# A nanobody against a ketosteroid isomerase-like protein

A phenylalanine on a strand of the target lies among the nonpolar side chains of this binding site, which also takes in a helix and several loops bearing prolines and polar residues. The target is a ketosteroid isomerase-like protein from Micrococcales, and the binder is a 112-residue nanobody. All structures and outcomes here were computed, so each verdict reflects a modelled interface and not an experiment.

Target sequence: MNTINDTLTTWADAERRCDAATTDELLTEDFLGIGPVGFQLPKGAWLQRLTDAQLHYEELSLTDVSTREYSDSALAVARLNTRGSARGNPLPTTRSTFHLVRVNDEWRIAGIQHGFIAGAPGSPVPAP

Starting nanobody: EVQLVESGGGLVQAGGSLRLSCVASGIDSLSNALAWYRQPPGNERDWVATIVFSYTQYADSVKGRFTVSRDNAKNTLYLQMNSLEPEDTATYYCWDLLRRIWGQGTLVTVSS

Predicted structure:
């Protein structure tokens, strides 16, 4: 049986490697991803961004991970540290929220939302 | 300096077609998140279509008639508009969601 942290760690490694097959297994079928400027991607589109050769990570890690568990659901918040690019545009470091549900005794990600951190690398919001 | 410039607008009869272009300059490639908006005369700016990576979304009023696409080699975003109706009359703007910059707009007038 995996833990919430096992799911998050596997997700981060799969994202860094642009591994759509592993990511597919970690996401619920009704998954929704939300980028830091508010665009929404359902599961199919979220996975396709990993395979279209326009997303490149040199580094990707989760720090400051905080989780709250509510029976068969969970909320995790982390700093997503990135170095890389999407279509030549630098990727931002974000504060990211992960919504997880327990499905057949495994934690799966039902939603991801990224938000800008003021002053962080790649953020359009200046430091206070 | 990054700039977005729209072109391809003009006068067209109802039922006709136009293709709008939005050219990005001052960068090596388009942002992954781009959109088309339109502003009818005397009205607010309305969302038309969005393309994020390869994923497209459309306003209900244009679904099946408009297609958003891009040519990465030319740094160009397109809006193919078919079966145009008089209510499609507006100034059309491209919008870079990541960089938060607007183009200058191109006018489309659809006559009955």
């Amino acid at each position: 049986m995996n833990t919430i942290n096992d799911t998050l760690t596997t997700w981060a490694d799969a994202e860094r490697r642009c591994d759509a097959a592993t990511t597919d297994e970690l996401l619920t079928e009704d998954f929704l991803g939300i980028g830091p400027v508010g665009f929404q991607l359902p599961k199919g589109a979220w996975l396709q961004r990993l395979t279209d050769a326009q997303l490149h990570y040199e580094e990707l890690s989760l720090t400051d991970v905080s989780t709250r568990e509510y029976s068969d659901s969970a909320l995790a918040v982390a700093r997503l540290n990135t170095r890389g690019s999407a279509r030549g545009n630098p990727l931002p470091t974000t504060r990211s929220t992960f919504h997880l549900v327990r499905v057949n005794d495994e934690w799966r990600i039902a939603g991801i939302q990224h938000g800008f951190i003021a002053g962080a690398p790649g953020s359009p919001v200046p430091a206070p | 300096e990054v700039q977005l410039v729209e072109s391809g607008g003009g006068l067209v009869q109802a039922g006709g077609s136009l293709r709008l272009s939005c050219v990005a300059s001052g960068i090596d490639s388009l942002s992954n998140a781009l959109a088309w908006y339109r502003q009818p005369p005397g009205n607010e700016r309305d969302w038309v279509a969005t393309i994020v990576f390869s994923y497209t979304q459309y306003a209900d009023s244009v679904k099946g008639r408009f297609t958003v696409s891009r040519d990465n080699a030319k740094n160009t975003l397109y809006l193919q508009m078919n079966s145009l109706e008089p209510e499609d009359t507006a100034t059309y703007y491209c919008w870079d969601l990541l960089r938060r910059i607007w183009g200058q707009g191109t006018l489309v007038t659809v006559s009955s």

Residues are numbered sequentially along each chain, without an antibody numbering scheme. In the starting model, the target's phenylalanine, Phe39, lay against Ala33 and Val52 of the nanobody. Of the nanobody's three binding loops, CDR1 met target Ala86 and Arg87, CDR2 reached from the strand to the helix, and CDR3 touched target Val37 and Asn89. Each variant was made from the current lead, the best design up to that point, and compared with it.

## The helix and the Asn89 loop

Changing phenylalanine 53 to tyrosine in CDR2 made the design rank far worse. The phenylalanine had rested against Arg49 on the target's helix, whereas the variant could not be placed with confidence. The added hydroxyl may have been hard to accommodate, but without a reliable model this remained conjecture.

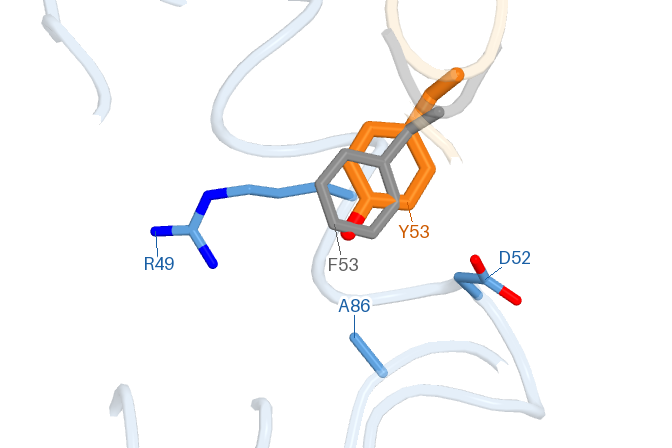
Phenylalanine 53 to tyrosine near target Arg49, Asp52 and Ala86, with the old side chain in gray, the new one in orange and the target's residues in blue. Dashes in these pictures mark polar contacts in a single prediction; the text follows the consensus of the predictions, so the two can differ.

Serine 31 to leucine, in CDR1, left predicted affinity about the same. The serine had only grazed target Asn89; the leucine packed against it, and the nanobody's Leu98 gained contact with target Phe116. A greasy side chain may have little to gain beside a polar amide, and the serine was kept.

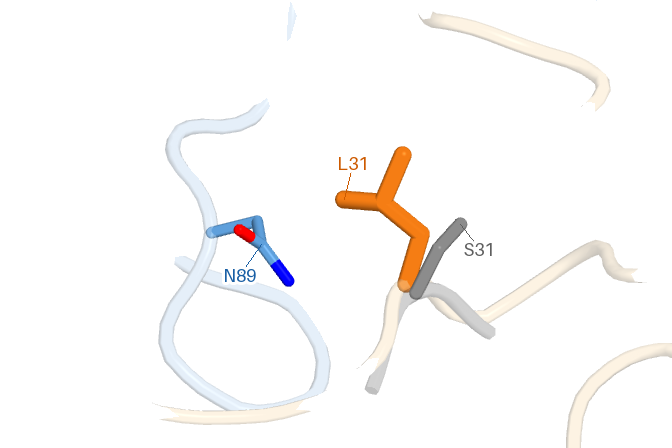
Serine 31 to leucine beside target Asn89.

## CDR3 and the proline-bearing loops

The calculation favored leucine 98 to methionine in CDR3. Leucine had scarcely reached target Val37, but methionine packed against it, although the nanobody's Asn32 lost a hydrogen bond to the backbone of target Ala86. A longer, unbranched side chain probably adapted more easily to this nonpolar surface. The variant became the current lead.

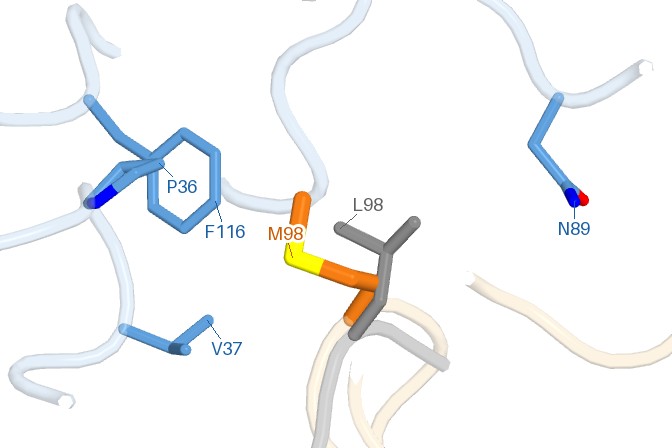
Leucine 98 to methionine among target Pro36, Val37, Asn89 and Phe116.

Predicted affinity rose again with arginine 100 to isoleucine, which was also carried forward. Both side chains lay against target Pro124, whose hydrocarbon ring plausibly suited an uncharged partner better. Nearby, the nanobody's Met98 gained contact with target Pro36, while it and Leu97 lost contact with target Val37. Framework Arg70 also came against target Arg87, so the benefit need not have been purely local.

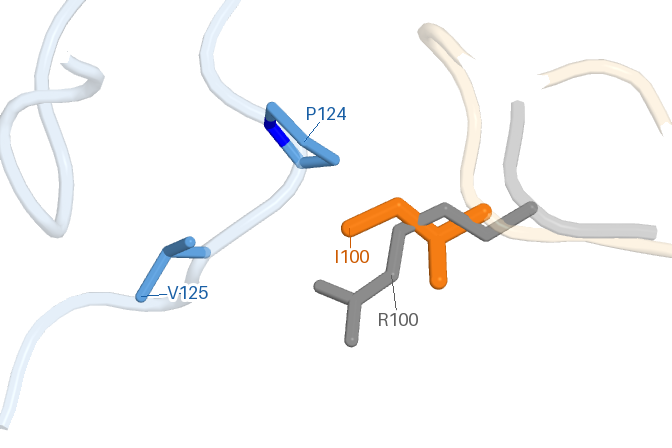
Arginine 100 to isoleucine beside target Pro124 and Val125.

## CDR2 across the strand and helix

Tyrosine 55 to valine was strongly disfavored. The CDR2 tyrosine had spanned target Leu41 and Pro42 on the strand and Ala45 on the helix. Valine still reached Leu41 and Ala45 but missed Pro42, suggesting that a small branched group could not stand in for a broad ring.

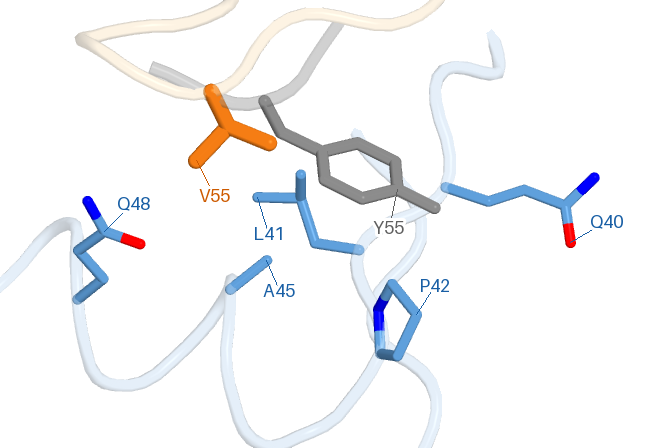
Tyrosine 55 to valine near target Leu41, Pro42 and Ala45.

Next door, serine 54 to threonine made no appreciable difference to the ranking and was not retained. The serine had formed a hydrogen bond with target Asp52, while the threonine merely brushed target Gln48. That bond apparently contributed little, as is common when water can supply an alternative partner.

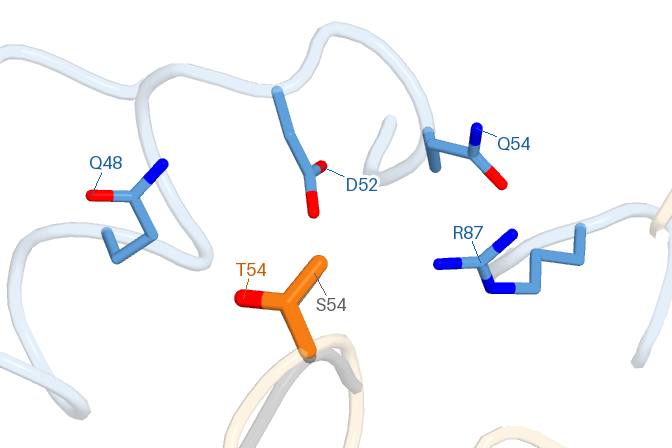
Serine 54 to threonine near target Gln48 and Asp52.

With tyrosine 55 to leucine, predicted affinity fell sharply. Leucine held on to target Leu41 but lost Pro42 and Ala45, and renewed contact between the nanobody's Leu97 and target Val37 did not compensate. Hydrophobicity alone seemed insufficient here, perhaps because an aromatic face fits particularly well against a proline ring.

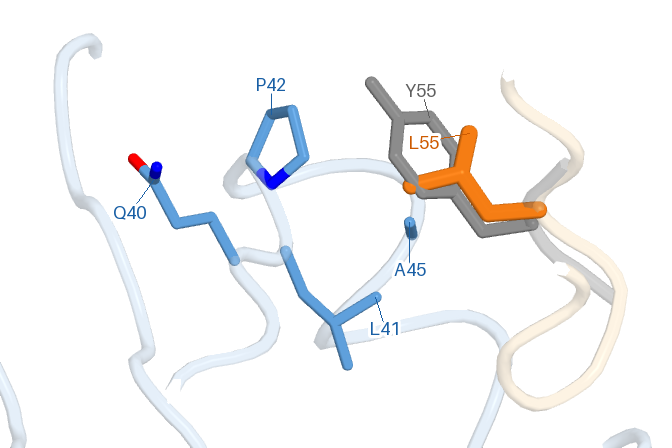
Tyrosine 55 to leucine near target Leu41, Pro42 and Ala45.

The variant changing phenylalanine 53 to leucine ranked worse. Leucine kept the contact with target Arg49 and added Gln48 and Ala53, and the nanobody's Asn32 bonded to the backbone of target Ala53. However, framework Arg70 lost its contact with target Arg87, Asn72 lost its hydrogen bond to the same residue, and Met98 left target Phe116. These distant losses suggested that the phenylalanine helped set the position of the whole nanobody.

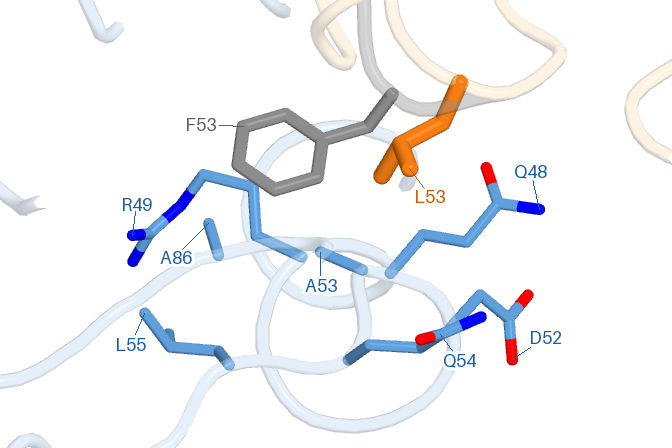
Phenylalanine 53 to leucine near target Gln48, Arg49 and Ala53.

Tyrosine 55 to proline brought a large fall in predicted affinity. No dependable binding arrangement emerged to compare with the tyrosine's contacts on target Leu41, Pro42 and Ala45. Proline removes the aromatic ring and also restricts the backbone, and either change could have contributed.

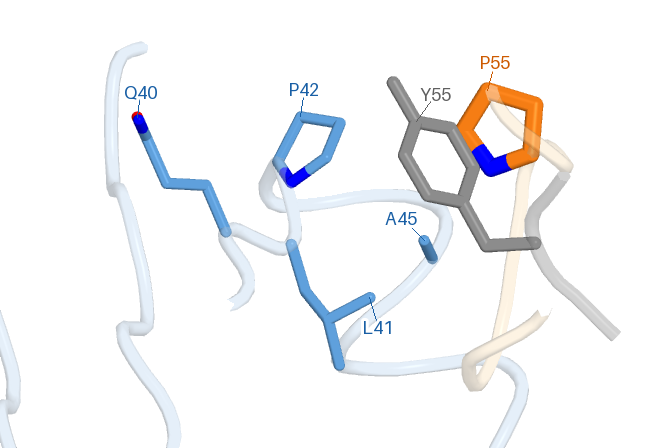
Tyrosine 55 to proline, laid onto the earlier design's pose, near target Leu41, Pro42 and Ala45.

## Polar partners at Asn89 and Asp52

Replacing arginine 99 with tyrosine in CDR3 lowered predicted affinity. Each side chain made a hydrogen bond to target Asn89, so the contacts did not explain the decline. The arginine's charge or flexibility may have mattered beyond the bond itself.

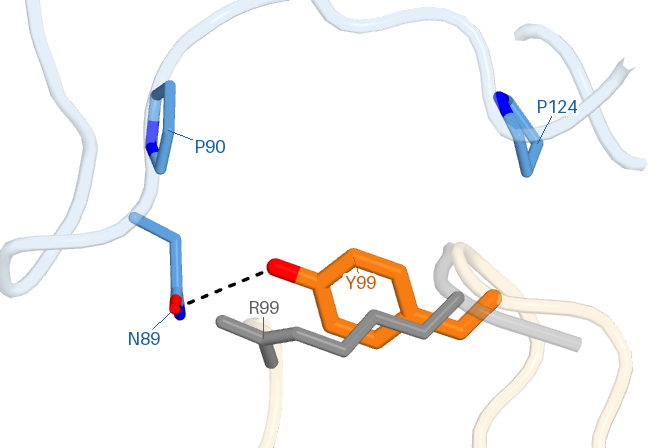
Arginine 99 to tyrosine near target Asn89, Pro90 and Pro124.

The calculation was essentially indifferent to serine 54 to asparagine. The amide preserved the hydrogen bond to target Asp52, and the nanobody's Leu97 regained target Val37. Since keeping and losing the Asp52 bond had given similar results, this position appeared tolerant of small polar residues. Serine stayed in place.

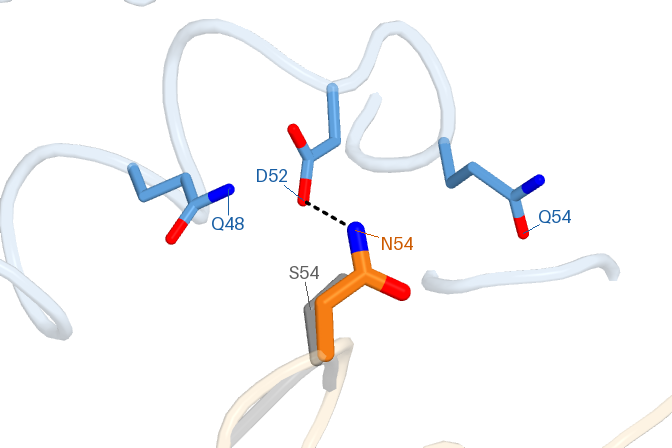
Serine 54 to asparagine near target Gln48, Asp52 and Gln54.

Arginine 99 to serine was disfavored. The short side chain lost the hydrogen bond to target Asn89 and found no lasting contact, although the nanobody's Leu97 again reached target Val37. Together with the tyrosine result, this pointed to a preference for arginine's particular combination of reach, flexibility and charge.

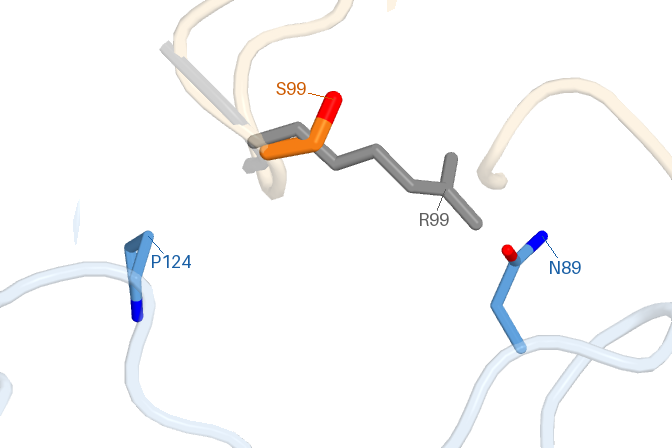
Arginine 99 to serine near target Asn89 and Pro124.

## CDR1 and CDR3 around Phe39

Asparagine 32 to tyrosine, in CDR1, ranked better and became the current lead. In the preceding lead, the asparagine had packed only against target Arg87. The tyrosine kept that contact and extended to target Phe39, Ala86 and Leu91, probably filling nonpolar space between strand and loop that the small amide had left open. The nanobody's Leu97 also recovered target Val37, while Arg70 drew away from target Arg87.

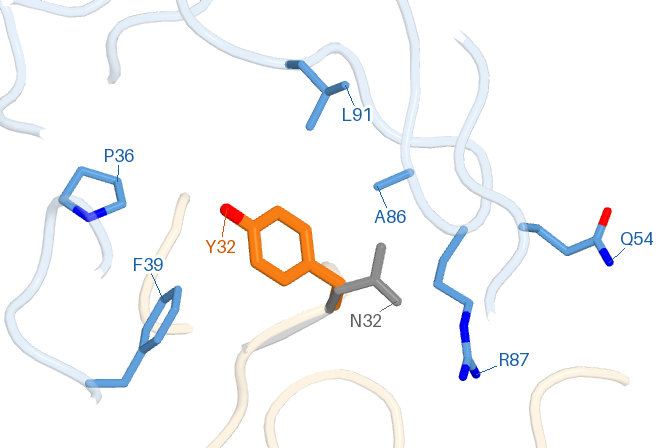
Asparagine 32 to tyrosine among target Phe39, Ala86, Arg87 and Leu91.

Predicted affinity dropped steeply on changing leucine 97 to isoleucine in CDR3. Both isomers packed against target Val37, but the nanobody's Met98 lost target Pro36 and Pro92, and Ser29 lost a hydrogen bond to target Asn89. Framework Arg70 returned to target Arg87. Moving the branch point closer to the backbone may have disturbed how the loop sat on the target.

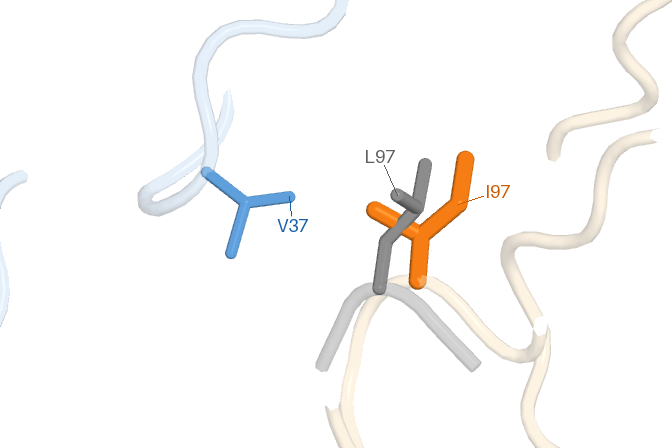
Leucine 97 to isoleucine beside target Val37.

Leucine 30 to phenylalanine ranked about level with the current lead and was not adopted. This CDR1 leucine had bonded to target Asn89 through its backbone, whereas the phenylalanine made only glancing contact with target Arg87 and Asn89. Neither side chain appeared to contribute much direct packing.

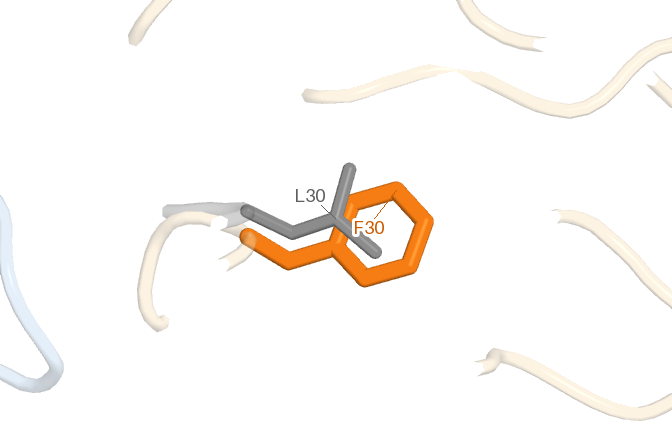
Leucine 30 to phenylalanine, with no target residue close enough to be drawn.

The calculation strongly disfavored leucine 97 to phenylalanine. Contact with target Val37 again survived, but the nanobody's Ser29 and Leu30 lost their hydrogen bonds to target Asn89, and Met98 lost target Pro36. As with isoleucine, a differently shaped hydrophobic group seemed to keep the local contact at the expense of others.

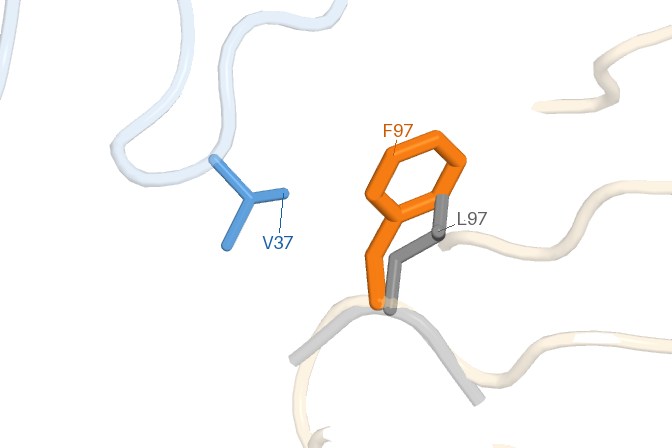
Leucine 97 to phenylalanine beside target Val37.

A far worse ranking followed the replacement of leucine 30 with glutamine. The backbone bond to target Asn89 persisted, the glutamine and framework Arg70 packed against target Arg87, and Tyr32 reached target Asn89. Yet the nanobody's Ser29 lost its hydrogen bonds to both of these target residues, and Arg99 lost its bond to Asn89. Given that phenylalanine was tolerated, a hydrophobic residue here may have supported the shape of CDR1.

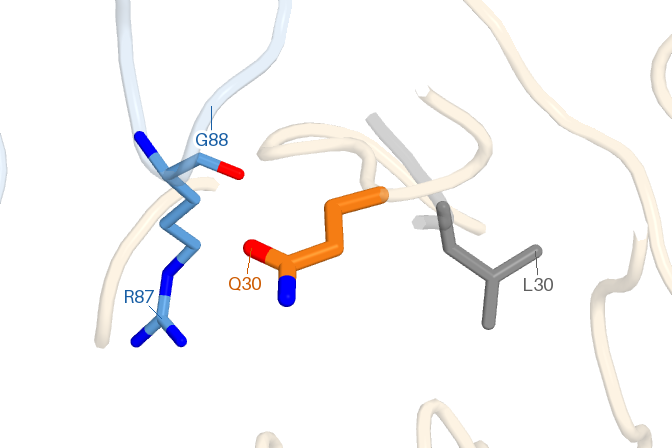
Leucine 30 to glutamine near target Arg87 and Gly88.

Methionine 98 to glutamine caused a large loss of predicted affinity. The methionine had by now settled against target Pro36, Pro92 and Phe116. Glutamine, similar in length but polar, exchanged that packing for a hydrogen bond to the backbone of target Pro90. The bond was probably a poor substitute for covering those nonpolar rings.

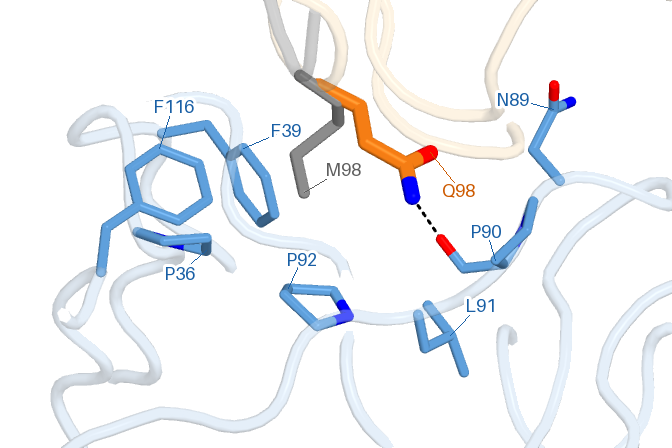
Methionine 98 to glutamine among target Pro36, Pro90, Pro92 and Phe116.

## The surface at Leu41 and Ala45

Tyrosine 55 to serine ranked worse. Serine lost target Pro42 and only skimmed Leu41 and Ala45, while the nanobody's Gln57 gained a hydrogen bond to the backbone of target Gln40. That bond might explain why the penalty was milder than for valine or leucine, though those variants were made from an earlier lead. None of the replacements tried here matched the tyrosine.

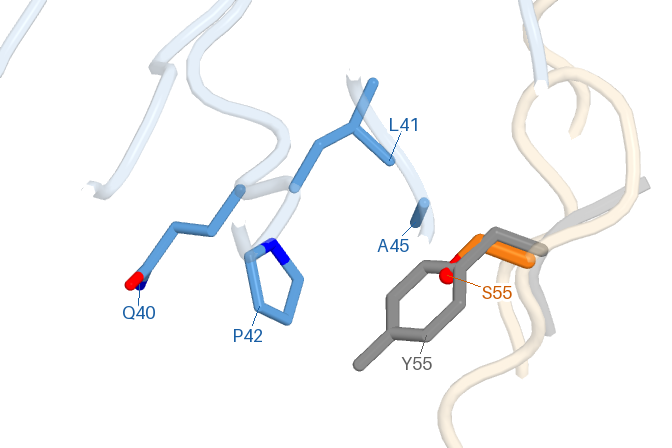
Tyrosine 55 to serine near target Gln40, Leu41 and Ala45.

## The interface as a whole

The best design combined leucine 98 to methionine, arginine 100 to isoleucine and asparagine 32 to tyrosine. It ranked far better than the starting nanobody, and its interface was predicted with confidence.

Final nanobody: EVQLVESGGGLVQAGGSLRLSCVASGIDSLSYALAWYRQPPGNERDWVATIVFSYTQYADSVKGRFTVSRDNAKNTLYLQMNSLEPEDTATYYCWDLMRIIWGQGTLVTVSS

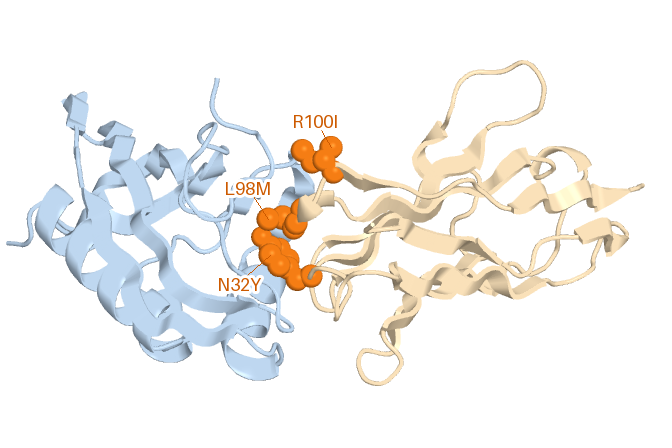
The final complex, with the target in pale blue, the nanobody in pale orange and the side chains that differ from the start as orange spheres.

For this target, the predictions favored well-fitted cover of its nonpolar surfaces. Aromatic side chains suited three nanobody positions: Tyr32 against target Phe39, Ala86, Arg87 and Leu91; Phe53 against target Arg49 and Ala86; and Tyr55 across target Leu41, Pro42 and Ala45. CDR3 did best with leucine at 97 against target Val37, flexible and nonpolar methionine at 98 against target Pro36, Pro92 and Phe116, and isoleucine at 100 against target Pro124.

Around target Arg87 and Asn89, the preferred design kept hydrogen bonds from the nanobody's Ser29, the Leu30 backbone, Asn72 and Arg99. Arginine was the best residue tried at 99, and position 30 appeared to need a hydrophobic one, while positions 31 and 54 tolerated the changes tried. The calculation argued against removing the ring at 53 or 55, adding a hydroxyl at 53, placing glutamine at 30 or 98, and reshaping the side chain at 97, even where the replacement kept a contact or made a new one.